Q: What are the two sequences?

A: The target, a BetI-type transcriptional repressor C-terminal domain-containing protein from Bacteria candidate phyla, is: MPIVRELARVAKGSDPPAVKLEGALEILFGAYGESDPEFSGLLLTGWTRAREDKQYRLTMAWLREQSRLSLQEIVAEGVTGGAFRSNLDAGAFAAIILGAAEGCLLQAPSHGGPVPPASIVTALLRLAAAPAALGGA

The starting design, an 87-residue minibinder, is: MSKKELAEHLIFQSLFDVMVLFDEVELTDEELDEIYDLADEIFDKLRAYAKSDDPEDREYYFRQYAKALNRFKKAARRLRRKDERRR

Q: Where do they meet?

A: The binder's first helix lies against a largely hydrophobic target surface that includes Leu42, Tyr56, Thr59 and Trp62. Its second helix faces the target's N-terminus, around Met1, Pro2 and Arg5, and reaches Glu38. Every structure and outcome here is predicted, and none rests on a binding measurement. Each step mutates the incumbent, the best binder so far.

Q: What comes of Phe12 to Trp and Phe16 to Tyr, in the first helix?

A: The pair is predicted to stabilize the complex and becomes the incumbent. Trp12 keeps the phenylalanine's contacts with target Leu42, Gly46, Tyr56 and Met60, reaches Thr59, and hydrogen-bonds to the Leu42 backbone, as an indole can and a phenyl ring cannot. Tyr16 stays on target Gln55 and adds Thr59. Fuller packing probably contributes, though the credit cannot be divided.

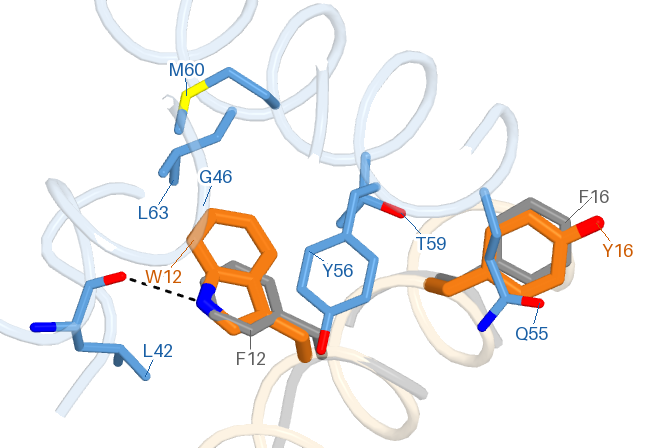
Phe12 to Trp and Phe16 to Tyr, with old side chains gray, new ones orange, and target residues, including Leu42, Tyr56 and Thr59, blue. Only one of the repeated predictions is pictured each time, with dashes for its possible hydrogen bonds; the description keeps to bonds found in a majority of the models.

Q: What about Leu15 to Ile, Tyr16 to Met and, in the second helix, Leu32 to Ile?

A: The design ranks far lower. Ile15 trades target Pro2 for Met1, Thr59 and Leu63, Met16 keeps the tyrosine's partners, and Ile32 makes no lasting contact. The binder also loses salt bridges to target Glu38. Isoleucine's branching near the backbone may suit this helix poorly.

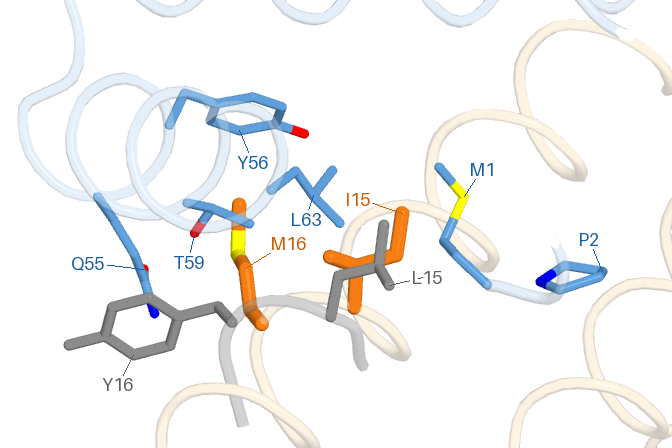
Leu15 to Ile and Tyr16 to Met, near target Met1, Pro2 and Thr59.

Q: And Glu8 to Asn in the first helix, with Asp23 to Ser and Leu32 to Lys?

A: These are expected to help, and all three join Trp12 and Tyr16 in the incumbent. Asn8 preserves the glutamate's contact with target Leu42 and hydrogen bond to Thr45, and now also nestles against Thr45. A shorter, neutral side chain may fit better there. Ser23 and Lys32 have no persistent target partner, but could contribute indirectly.

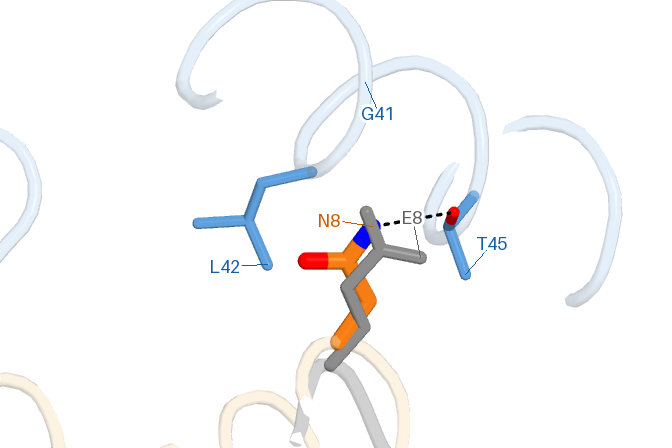
Glu8 to Asn, beside target Gly41, Leu42 and Thr45.

Q: How do His9 to Val and, in the third helix, Arg77 to Asp fare?

A: They are predicted to be neutral, so the incumbent stays. Val9 gives up the histidine's hydrogen bond and packing with target Tyr56 and rests on Arg49, which also pairs with binder Glu5. Position 77 stays clear of the target.

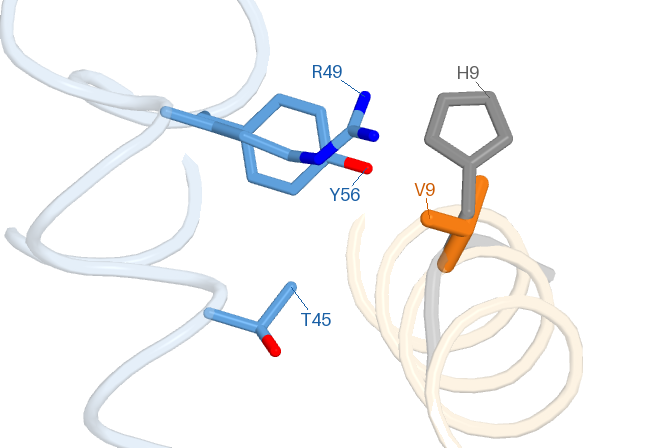
His9 to Val, near target Arg49 and Tyr56.

Q: What happens with Asp29 to Asn, Asp40 to Met and Phe43 to Met, along the second helix?

A: Together they are predicted to destabilize the complex. Asn29 reduces a salt bridge with target Lys12 to a hydrogen bond. Met40 touches target Pro2 but forfeits the aspartate's bonds to Arg5 and the Met1 backbone, while Met43 only grazes Met1, where phenylalanine packed. Weaker charge pairing is a plausible cause.

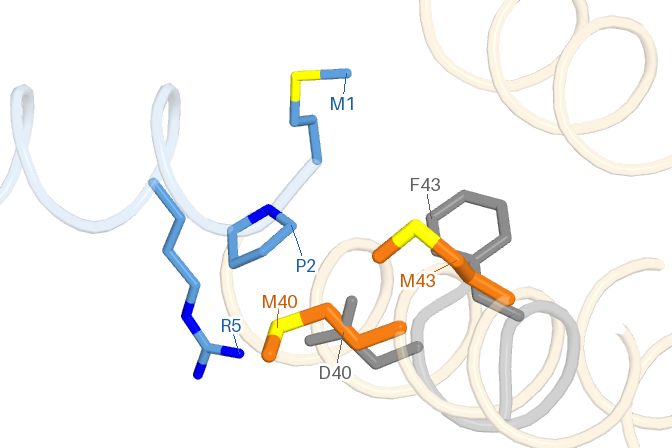
Asp40 to Met and Phe43 to Met, near target Met1, Pro2 and Arg5.

Q: Take Leu15 to Met, Asp33 to Arg and Asp37 to Asn.

A: This step is expected to hurt badly. Both aspartates, in the second helix, lose their salt bridges to target Arg5, and Arg33 brings positive charge to an already positive region. Met15 retains target Met1 and Leu63 but lets go of Pro2.

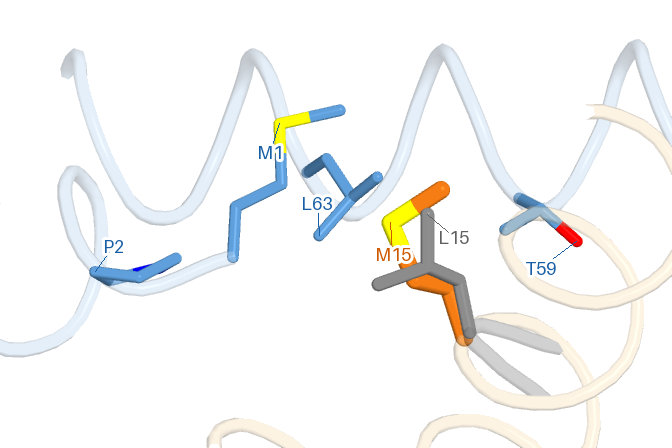
Leu15 to Met, near target Met1, Pro2 and Leu63.

Q: What of Met19 to Lys in the first helix, with Asp33 to Asn and Phe43 to Met?

A: The result ranks lower. Lys19 lies on target Leu58 and Trp62 as methionine did, but carries a charge onto that nonpolar patch. Asn33 cannot sustain the salt bridge to target Arg5, and Met43 shifts from Met1 to Pro2.

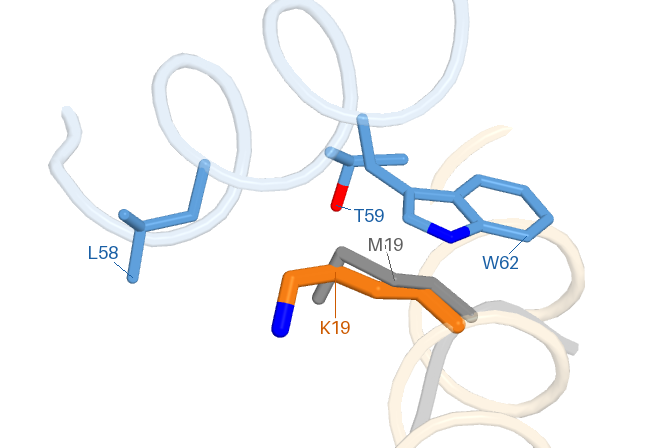
Met19 to Lys, near target Leu58 and Trp62.

Q: And Tyr16 to His, Phe22 to Trp and Asp37 to Leu?

A: The combination is predicted to be deleterious. His16 keeps its partners and adds a hydrogen bond to target Thr59, and Trp22, farther along the first helix, stays on Trp62. Leu37 touches target Arg5 without pairing with its charge, which may outweigh the new bond.

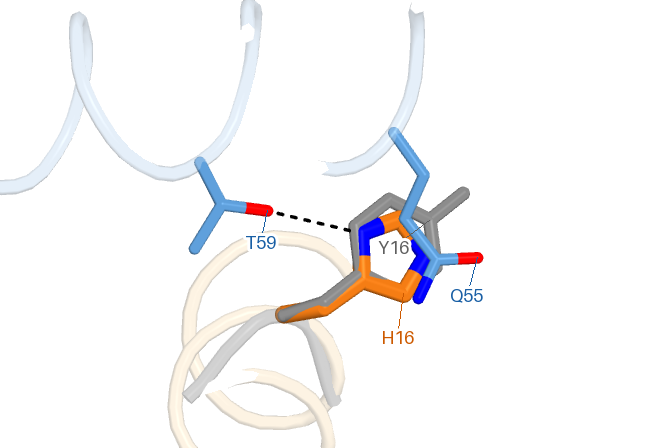
Tyr16 to His, beside target Gln55 and Thr59.

Q: Where do Asn8 to Leu, Phe22 to Met and Asp33 to Val lead?

A: They lead to a much lower rank. Leu8 keeps target Leu42 but loses Thr45, having no polar group for its hydroxyl. Met22 still meets target Trp62, while Val33 hardly reaches Arg5. Losing polar anchors on both helices could explain the drop.

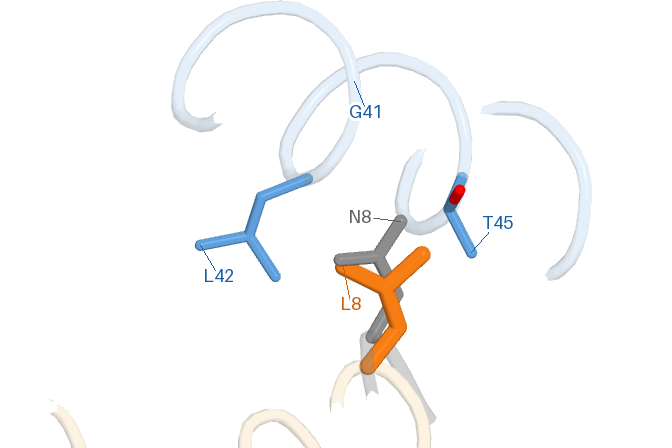
Asn8 to Leu, beside target Leu42 and Thr45.

Q: What about Tyr16 to Gln, Met19 to Tyr and Tyr36 to Asp?

A: These are expected to hurt. Gln16 and Tyr19 keep their predecessors' partners. In the second helix, binder Asp36 touches target Arg5 without forming a salt bridge and loses the ring's packing on Met1, so the extra acid seems a poor trade.

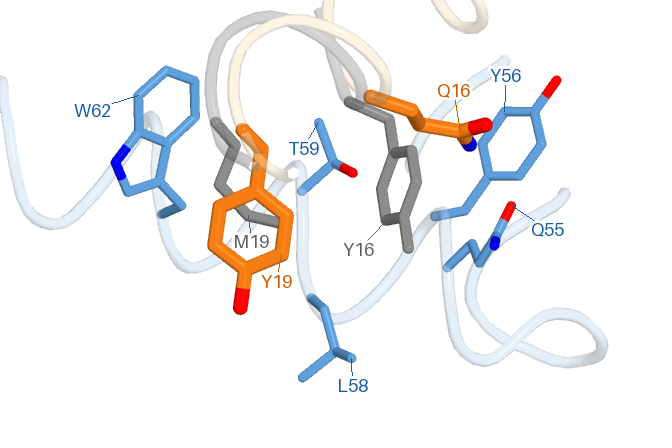
Met19 to Tyr and Tyr16 to Gln, near target Gln55, Leu58 and Trp62.

Q: How do Met19 to Ile, Phe43 to Met and Lys51 to Leu compare?

A: They rank below the incumbent. Ile19 exchanges target Leu58 for Thr59 while holding Trp62, and Met43 only brushes Met1 and Pro2. Leu51, late in the second helix, still touches target Glu38 but cannot form the lysine's salt bridge. Any of these might be responsible.

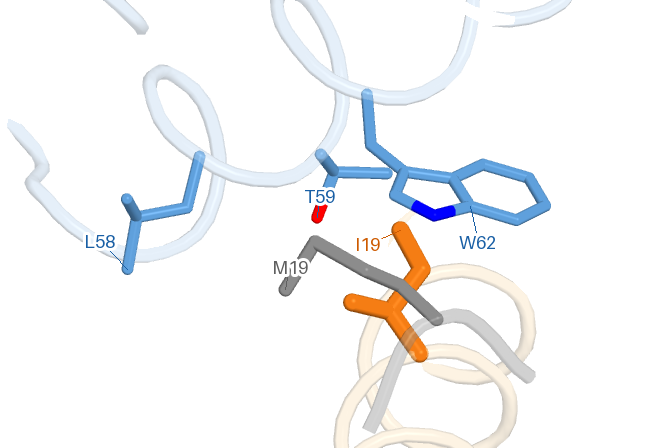
Met19 to Ile, near target Leu58, Thr59 and Trp62.

Q: And Met19 to Ala with Arg63 to Ser, in the third helix?

A: No real change is predicted, and neither is kept. Ala19 loses target Leu58 yet still touches Trp62, and position 63 is away from the interface. The methionine's length appears dispensable. Binder Asn8 also slips off target Thr45, so that contact may not be essential.

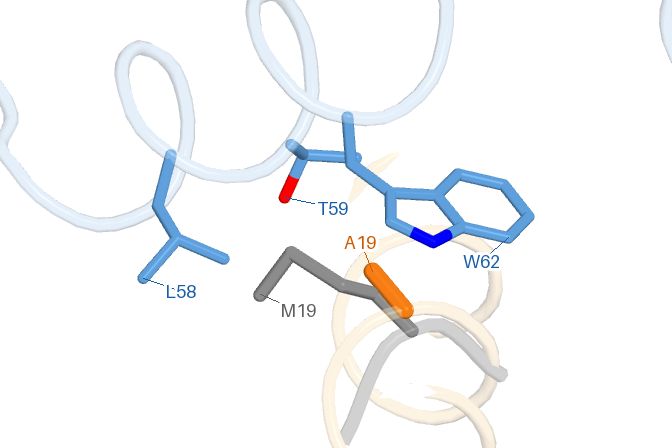
Met19 to Ala, near target Leu58 and Trp62.

Q: What do His9 to Thr and Arg47 to Tyr do?

A: The design ranks about level with the incumbent, which stays. Thr9 hydrogen-bonds to target Arg49 in place of Tyr56. In the second helix, Tyr47 leans on target Glu38, which the arginine only skimmed. As with valine, position 9 seems able to switch partners cheaply.

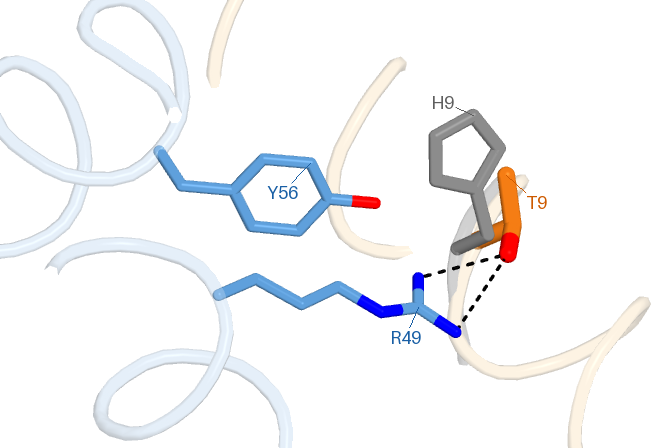
His9 to Thr, near target Arg49 and Tyr56.

Q: Consider Leu15 to Pro, Tyr16 to Met and Phe43 to Tyr.

A: Strong destabilization of the complex is predicted. Pro15 holds target Leu63 but loses Met1 and Pro2, and proline, lacking a backbone NH, probably distorts the helix. Met16 keeps target Gln55 and Thr59, while Tyr43 moves from Met1 to Pro2.

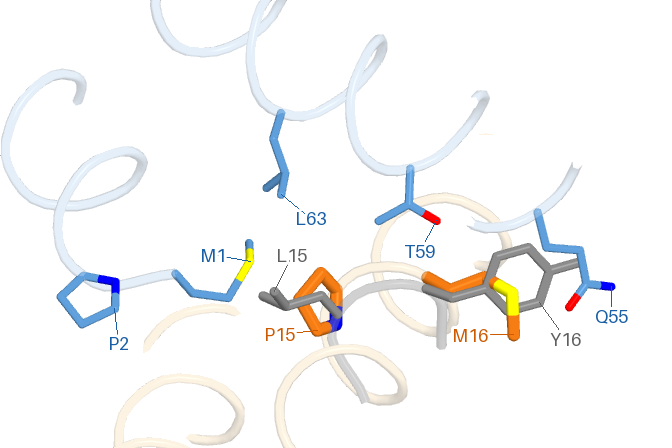
Leu15 to Pro and Tyr16 to Met, near target Met1, Thr59 and Leu63.

Q: What about Met19 to Ala alongside Val20 to Met?

A: This pair is predicted to be neutral and is not carried forward. Ala19 again keeps only target Trp62, and position 20 has no stable contact either way. That suggests the earlier losses involving position 19 came from accompanying mutations or ill-suited replacements, rather than a need for methionine.

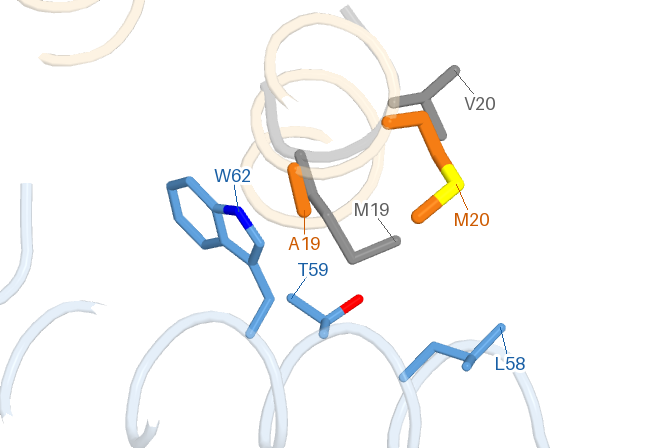
Met19 to Ala and Val20 to Met, with target Leu58, Thr59 and Trp62.

Q: And Asp29 to Gly, Asp33 to Leu and Lys51 to Ser?

A: The set is predicted to be deleterious. These mutations remove salt bridges to target Lys12, Arg5 and Glu38, respectively, leaving faint contact at most. Glycine may also loosen the second helix.

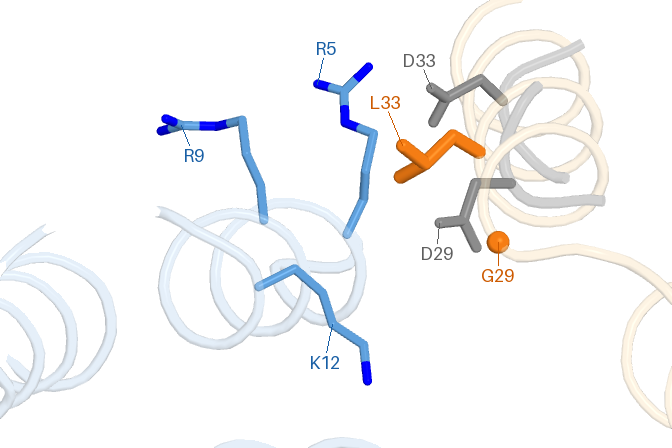
Asp33 to Leu and Asp29 to Gly, near target Arg5, Arg9 and Lys12.

Q: How do Asn8 to Ile and Tyr16 to Leu turn out?

A: They are expected to hurt. Ile8 touches target Thr45 without a hydrogen bond and loses Leu42, while Leu16 keeps Gln55 but no longer reaches Thr59. These aliphatic side chains seem to match their polar neighbors less well.

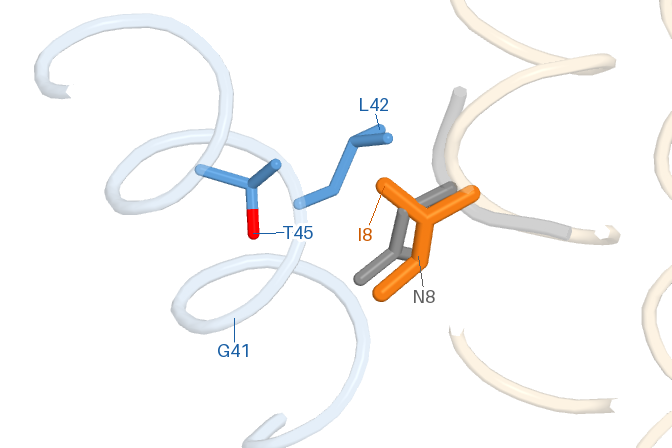
Asn8 to Ile, beside target Leu42 and Thr45.

Q: What follows from Trp12 to Tyr and Tyr36 to Leu?

A: The variant ranks lower. Tyr12 preserves the hydrogen bond to the target's Leu42 backbone but loses Leu43, Thr59 and Leu63, so the smaller ring probably underfills the site. Leu36 stays on target Arg5, adding a backbone hydrogen bond, but leaves Met1.

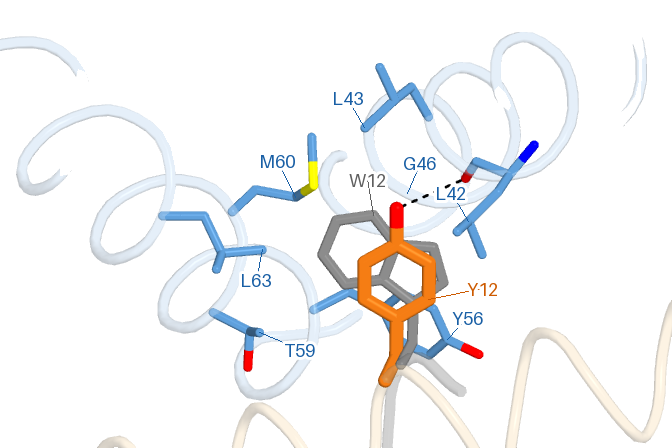
Trp12 to Tyr, among target Leu42, Leu43, Thr59 and Leu63.

Q: Which design is best overall?

A: The incumbent from the third step ranks highest, above the start and with a confidently predicted interface. It carries Glu8 to Asn, Phe12 to Trp, Phe16 to Tyr, Asp23 to Ser and Leu32 to Lys.

Its sequence is: MSKKELANHLIWQSLYDVMVLFSEVELTDEEKDEIYDLADEIFDKLRAYAKSDDPEDREYYFRQYAKALNRFKKAARRLRRKDERRR

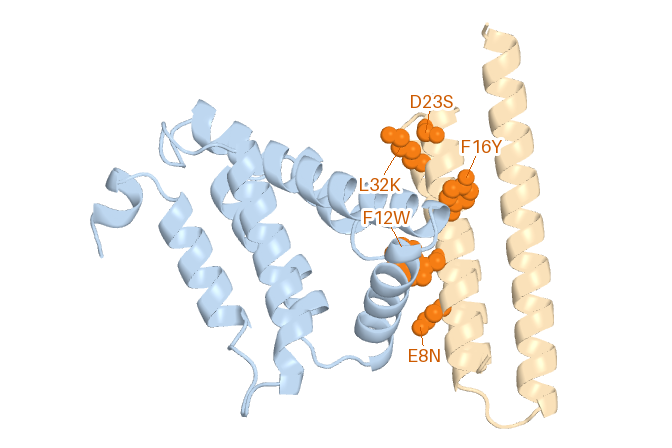
The final complex, with the target pale blue, the binder pale orange and side chains that differ from the start as orange spheres.

Q: What does this target want from a binder?

A: Every step combines mutations, so preferences at single positions are inferences. On the first helix, the predictions favor a large aromatic at 12, with tryptophan spanning target Leu42 to Leu63, leucine at 15 against Met1 and Pro2, tyrosine at 16 over Gln55 and Thr59, and a small polar amide at 8 beside Thr45. Binder Phe22 covers target Trp62, while position 9 tolerates valine or threonine and 19 tolerates alanine.

On the second helix, they favor aspartates at 33, 37 and 40 around target Arg5, another at 29 for Lys12, and lysine at 51 for Glu38, with aromatic rings at 36 and 43 against Met1. They disfavor removing or reversing those charges, shrinking those rings, and putting aliphatic residues at 8. Every design that replaces Leu15, whether with isoleucine, methionine or proline, ranks far lower.